# Nanobody design against a Comamonadaceae RND transporter

Target, an RND transporter from Comamonadaceae: MKRWIVSLALVCAASAWAAPEWVRAEITKLAPEKAQLTLRHEAIKSLGMDAMTMPYKVKDASLLKGFKVGDSVRFTVGMQGDQMQVQALEHVK

Starting nanobody, numbered sequentially along the chain: AVQLQASGGGFVQPGGSLRLSCAASGFTFRLYNMGWFRQAPGKEREFVSYISASDGATYYEDSVKGRFTISRDNSKNTVYLQMNSLRAEDTATYYCAAVEILRARGRPRFYWGQGTQVTVSS

Here is the predicted structure of the unmutated complex.
Amino acid sequence: MKRWIVSLALVCAASAWAAPEWVRAEITKLAPEKAQLTLRHEAIKSLGMDAMTMPYKVKDASLLKGFKVGDSVRFTVGMQGDQMQVQALEHVK
Amino acid sequence: AVQLQASGGGFVQPGGSLRLSCAASGFTFRLYNMGWFRQAPGKEREFVSYISASDGATYYEDSVKGRFTISRDNSKNTVYLQMNSLRAEDTATYYCAAVEILRARGRPRFYWGQGTQVTVSS
């Protein structure tokens, strides 16, 4: 019984539960000098967004290292002040 | 309820100009970022232009930069898009959007108006 309570810490780590909504996209432009990229992405229903092509800021241009135009990716989005920002970016396939 | 009414679309020859308006109600206009998006038949909706609520900074998609100008008038709860030097590829339904900005940990929420048709044809 107590070992399952320690496994509940795994459930707290699985607070990936509060994990951001991952969205599939293709990179159509990279502008590391602006800490920005453009994504052609699938719908993001939780934000009221249909599939679209849109520029996003990144927190740090280092997030863009290892990516190129045409890459298939998944990303998460949030806010920095009043700017929409990619918070995580990963290759897919 | 958030209401956005876009208007000012029409038929225009290449090289012509149009001015789009989007009248807003149902929210505190000066606190929302405003943007214009467009969708051509068979294509995905794409970003055109955006204006920040906090500092008035403007952003443009590369293909419209230098030809289109976004502006807002907080006293009239209206955002505008001045479109100059129009081209056939600018033909689309244009949508205005209001973006509710939550605090630093918040997620943005988009609200959309009805579109207004812009047709650029000789």
């Amino acid at each position: 019984m107590k070992r399952w309570i320690v496994s509940l810490a795994l459930v707290c780590a699985a607070s990936a539960w509060a994990a951001p909504e991952w969205v599939r996209a293709e990179i159509t432009k990279l502008a590391p000098e602006k800490a920005q990229l453009t994504l052609r992405h699938e719908a993001i229903k939780s934000l009221g967004m249909d599939a679209m092509t849109m520029p996003y800021k990144v927190k740090d241009a280092s997030l863009l290292k290892g990516f190129k135009v045409g890459d298939s990716v998944r990303f998460t989005v949030g806010m920095q002040g009043d700017q929409m920002q990619v918070q995580a970016l990963e290759h897919v396939k | 309820a958030v209401q956005l009414q876009a208007s000012g679309g029409g038929f225009v020859q290449p090289g012509g100009s149009l001015r789009l308006s989007c009248a807003a109600s149902g929210f505190t206009f000066r606190l929302y970022n405003m943007g214009w998006f467009r969708q051509a038949p068979g294509k995905e909706r794409e970003f055109v232009s955006y204006i920040s609520a906090s500092d008035g900074a403007t952003y443009y998609e590369d293909s419209v930069k230098g030809r289109f100008t976004i502006s807002r008038d907080n006293s009239k709860n209206t955002v505008y898009l001045q479109m100059n030097s129009l081209r056939a590829e600018d033909t689309a339904t244009y949508y205005c959007a209001a973006v509710e900005i939550l605090r630093a940990r918040g997620r943005p929420r988009f609200y959309w108006g009805q579109g207004t048709q812009v047709t650029v044809s000789s």

All structures and binding outcomes here are predicted, not measured.

## The binder's loops around target Asp82

The first step, A53S/I101R/R105L, gives a far better predicted binder than the start and becomes the working design. In CDR2, Ala53 only grazes target Asp82, whereas Ser53 hydrogen-bonds to it through the backbone. In CDR3, Arg101 keeps the isoleucine's contact with target Met79 and adds a salt bridge to Asp82. Binder position 105 has no steady contact before or after. Better polar pairing with the aspartate is a plausible cause, but no single change can be credited.

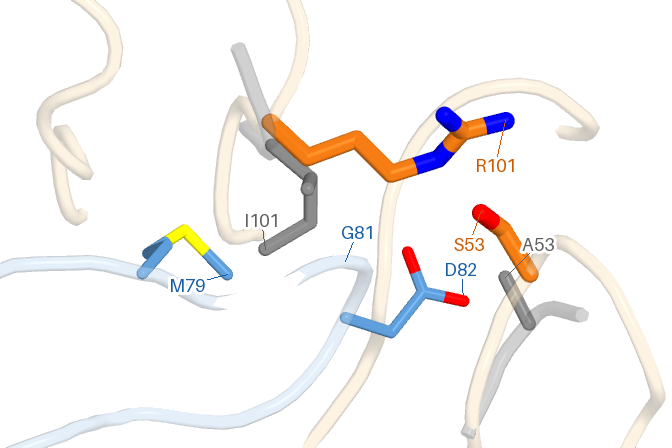
I101R and A53S beside target Met79, Gly81 and Asp82, with old side chains gray, new ones orange and target residues blue. In every panel, a dashed line is a polar contact in that particular model; the text goes by what most predictions agree on, which may be fewer bonds.

S52N yields a far poorer predicted binder and is dropped. Binder Asn52 still rests against target Asp82 but lacks the serine's hydrogen bond, and binder Tyr50 and Ser53 also lose hydrogen bonds to that residue. The larger amide probably crowds this part of CDR2.

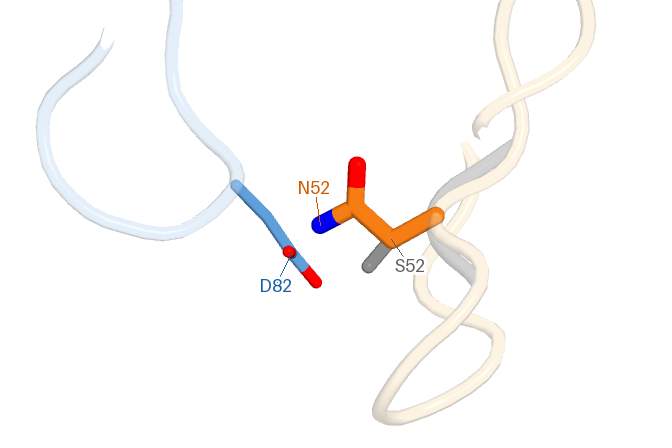
S52N beside target Asp82.

## CDR3, the target's nonpolar patch and its polar rim

With D55H/F110V, the design is a far poorer predicted binder, and neither change is kept. In the working design, Asp55 sits near the like charge of target Asp82, while Phe110 shares a backbone hydrogen bond with target Leu47 and lies against Met49 and Met84. The variant cannot be placed reliably on the target, so its contacts are unknown. Losing the aromatic ring may outweigh any relief of repulsion.

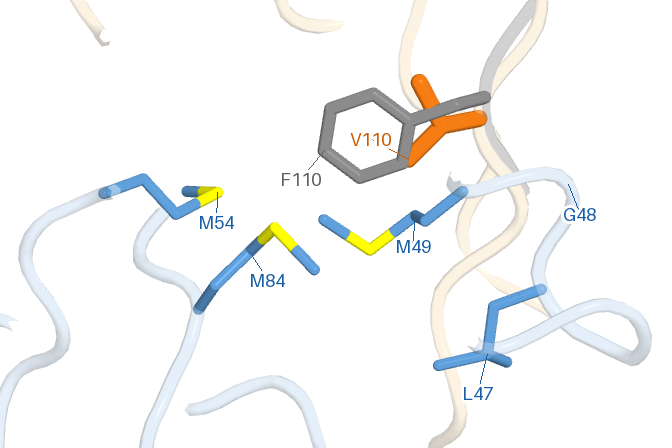
F110V with target Leu47, Met49, Met54 and Met84.

Y59H/E100Y/P108Y makes a far poorer predicted binder and is set aside. Binder His59 loses the tyrosine's hydrogen bond to target Gln83, and binder Tyr100 finds no steady partner where glutamate brushes target Met79. Binder Pro108 nestles among target Leu47, Val77, Gly78, Met79 and Met84, of which tyrosine reaches only Met79. Despite new contacts elsewhere, the salt bridge from binder Arg101 also disappears. A bulky ring at 108 may displace CDR3, although its effect is not isolated.

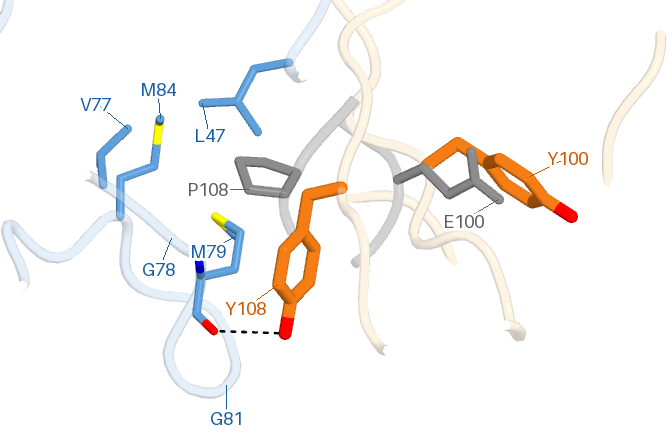
P108Y and E100Y with target Leu47, Val77, Met79 and Met84.

The CDR1 change N33Q produces a far poorer predicted binder, so Asn33 stays. Both amides touch target Asp82 and hydrogen-bond to its backbone, so local contacts do not explain the result. Elsewhere, the framework gains salt bridges, while binder Tyr50 loses its bond to Asp82 and binder Arg107 leaves target Glu21 and Leu47. The longer side chain may shift the whole nanobody.

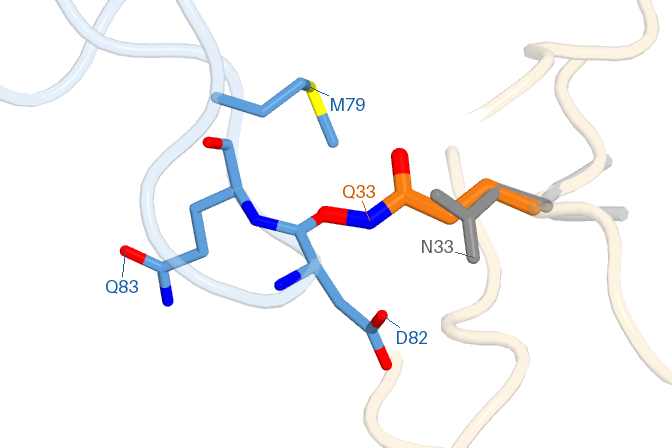
N33Q near target Met79, Asp82 and Gln83.

P108A is a poorer predicted binder and is not retained. Alanine keeps contact with target Met79 and Met84 but gives up Leu47, Val77 and Gly78, and CDR2 loosens around target Asp82. A methyl group seems too small to cover this nonpolar patch.

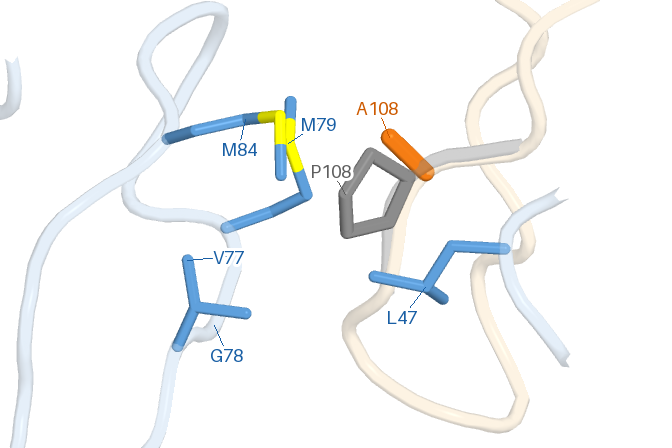
P108A with target Leu47, Val77, Gly78, Met79 and Met84.

L102N/P108L gives a better predicted binder, and both changes enter the working design. Binder Leu102 has no steady contact, whereas Asn102 hydrogen-bonds to the backbone of target Gly81 through both main chain and side chain. Binder Leu108 holds target Leu47, Met79 and Met84, and binder Val99 now meets Met79. Some polar contacts are lost, including hydrogen bonds from binder Ser52 and Ser53 to target Asp82. The gain could come from the new backbone pairing, the fit of leucine against flexible methionines, or both.

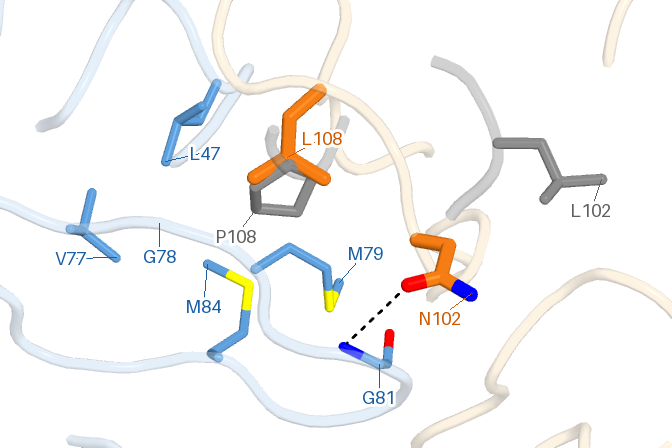
P108L and L102N with target Leu47, Met79, Gly81 and Met84.

## The target's Asp82 loop and Lys45–Gly48 stretch

N33Y/R103M results in a far poorer predicted binder and is discarded. Binder Tyr33 keeps the asparagine's contacts with target Asp82 and adds a hydrogen bond, but binder Ser52 and Ser54 each lose an interaction there. Binder Met103 lacks the arginine's faint contact with target Met79. The large ring may push CDR2 aside, in which case an extra hydrogen bond does not repay the disturbance.

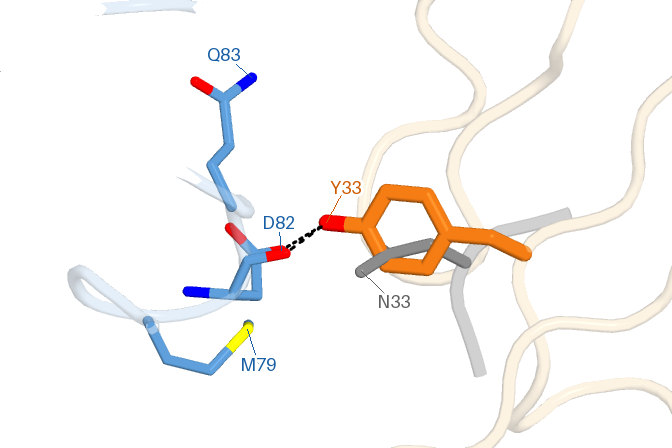
N33Y near target Met79, Asp82 and Gln83.

After R109S, the design is a far poorer predicted binder, and the arginine is restored. This CDR3 residue only skims target Lys45, Ser46, Leu47 and Gly48, yet no reliable complex is predicted with serine. Such light contacts do not account for so large an effect.

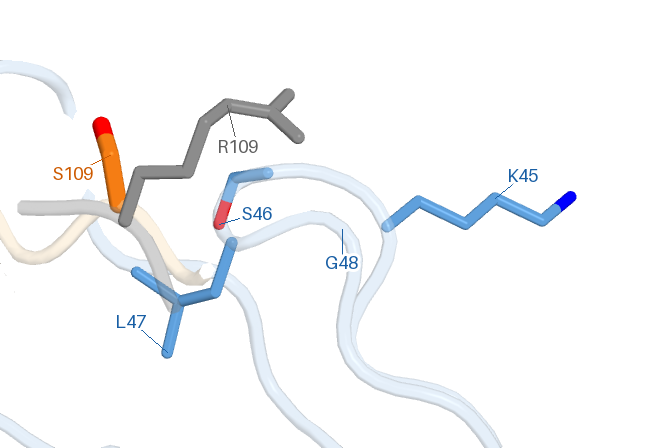
R109S beside target Lys45, Ser46, Leu47 and Gly48.

S54K/E100A/R103Q is a far poorer predicted binder, leaving the working design unchanged. Binder Ser54 hydrogen-bonds to target Asp82 through its backbone and hydroxyl, while lysine merely leans on it and forms no salt bridge despite its opposite charge. Binder Ala100 and Gln103 lose marginal contacts with target Met79. The missing serine bonds are a likely cost, though the changes are not tested separately.

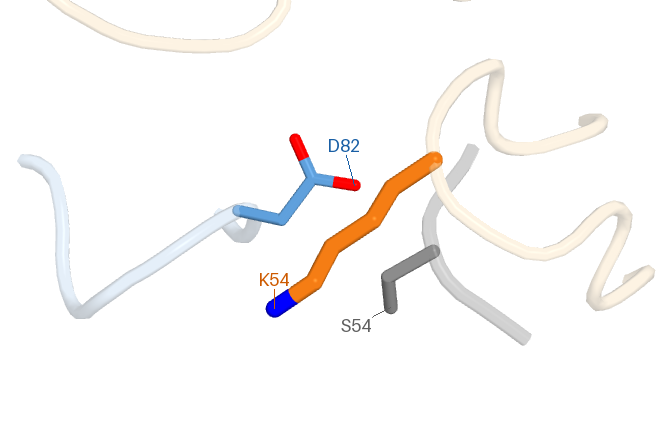
S54K beside target Asp82.

Combining N33G/S52R/L108A gives a far poorer predicted binder, which is not carried forward. Binder Arg52 gains a salt bridge to target Asp82, but Gly33 loses the asparagine's hold on that residue. Of the leucine's target partners, Ala108 keeps only Met79. Hydrogen bonds from binder Tyr59 to target Gln83 and from the backbone of binder Asn102 to target Gly81 also vanish. The new charge pair apparently cannot offset these losses.

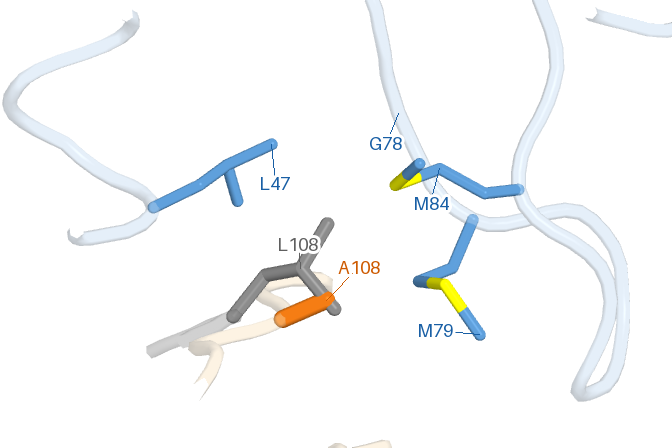
L108A with target Leu47, Gly78, Met79 and Met84.

N33K/G106Y leads to a far poorer predicted binder and is dropped. Binder Lys33 preserves the hydrogen bond to the backbone of target Asp82 but not the asparagine's close fit, and binder Ser52 and Ser54 lose their contacts there. Binder Gly106 brushes target Ala18, whereas tyrosine makes no lasting contact. A long side chain at 33 may again disturb CDR2.

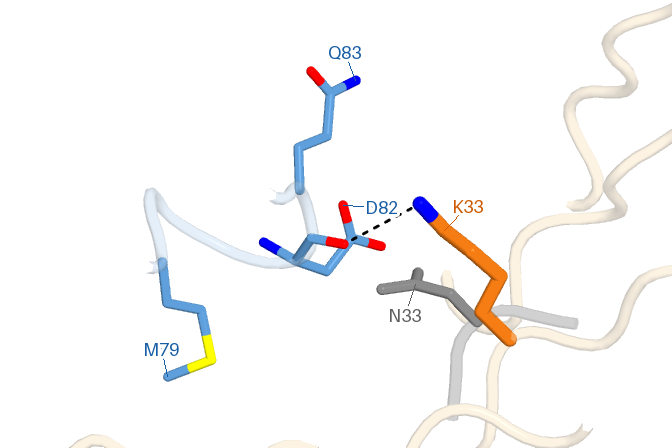
N33K near target Met79, Asp82 and Gln83.

The CDR2 step Y50I/S52K/Y59A yields a far poorer predicted binder and is set aside. Replacing the tyrosines removes hydrogen bonds from binder position 50 to the backbone of target Asp82 and from position 59 to target Gln83. Binder Lys52 bonds to Gln83 but gives up the serine's contact with Asp82. Isoleucine and alanine presumably lack the reach and the hydroxyl needed here.

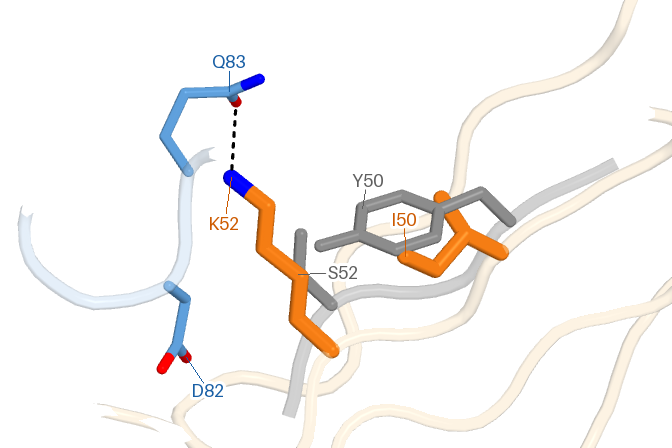
S52K and Y50I beside target Asp82 and Gln83.

S52L alone makes a far poorer predicted binder, so serine remains. Leucine still touches target Asp82, but binder Asn33 loses its close fit against that residue and binder Ser54 its backbone hydrogen bond. Every replacement tried at 52 is larger than serine, which suggests limited room whatever the polarity.

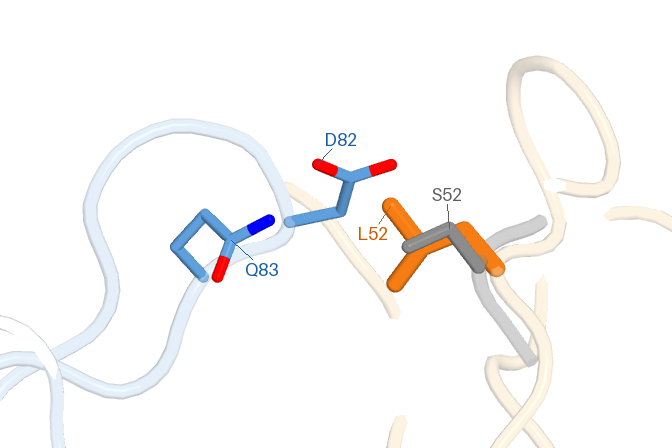
S52L beside target Asp82 and Gln83.

## The target's methionine cluster and neighboring loop

F110W is a better predicted binder and becomes the working design. Tryptophan keeps the backbone hydrogen bond to target Leu47 and the contacts with Met49 and Met84, and it also reaches target Met54. Binder Ser52 and Tyr59 gain contacts with target Gln83. The broader ring probably covers the methionines more fully, consistent with the favorable pairing of aromatic rings and sulfur.

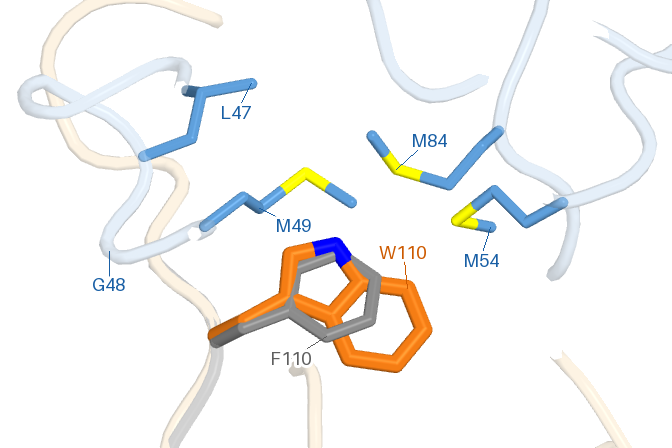
F110W with target Leu47, Met49, Met54 and Met84.

N33R/Y50R gives a far poorer predicted binder, and neither change is kept. Binder Asn33 and Tyr50 both hydrogen-bond to the backbone of target Asp82, while the variant has no dependable predicted placement. Long, positively charged side chains may crowd and repel each other here, but there are no contacts to confirm this.

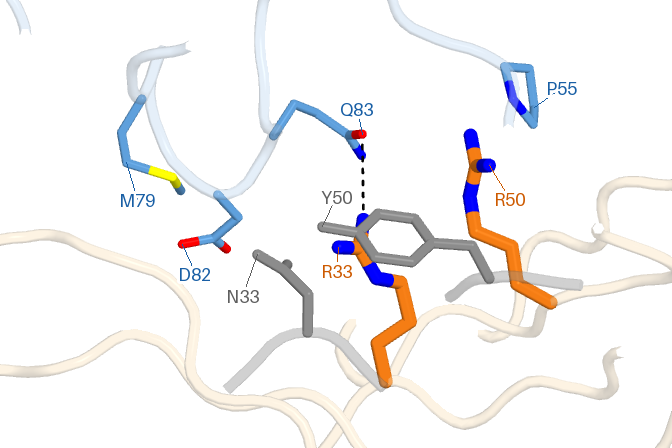
N33R and Y50R with target Pro55, Met79, Asp82 and Gln83.

## The whole interface

The best design carries A53S/I101R/L102N/R105L/P108L/F110W. It is a far better predicted binder than the start, and its interface is modelled with confidence.

Final sequence: AVQLQASGGGFVQPGGSLRLSCAASGFTFRLYNMGWFRQAPGKEREFVSYISSSDGATYYEDSVKGRFTISRDNSKNTVYLQMNSLRAEDTATYYCAAVERNRALGRLRWYWGQGTQVTVSS

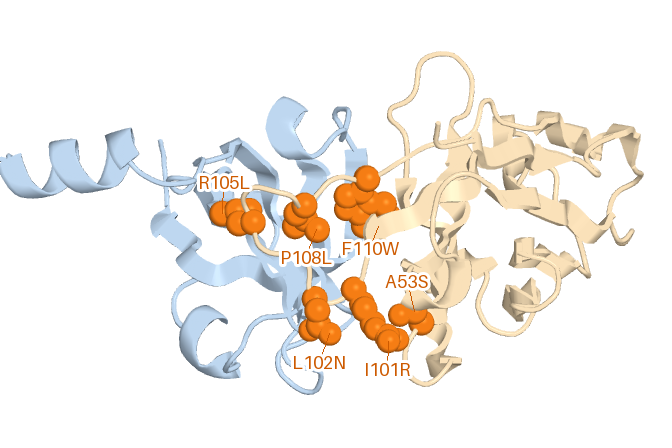
The final complex, with the target pale blue, the binder pale orange and side chains that differ from the start as orange spheres.

The predictions favor nonpolar CDR3 side chains over target Leu47, Met49, Met54, Met79 and Met84. Binder position 110 does best with a large aromatic, and tryptophan there is the only improvement traced to a single change. Position 108 suits a medium-sized residue such as leucine or proline. The unchanged framework residues Phe37, Phe47 and Trp112 together cover target Met52, Met54 and Pro55, while binder Arg45 and Phe47 pair with the backbone of target Thr53.

Around target Gly81, Asp82 and Gln83, the predictions favor closely fitted hydrogen-bonding groups on the binder: Asn33, small serines at 52 to 54, tyrosines at 50 and 59, and Asn102, with Arg101 alongside. Of these, only Asn33 and Ser52 are tested individually.

The predictions argue against replacing binder Asn33, enlarging Ser52, trimming position 108 to alanine, or adding more positive charge to CDR1 and CDR2 simply because target Asp82 is near. They also favor keeping binder Arg109, however light its contacts appear.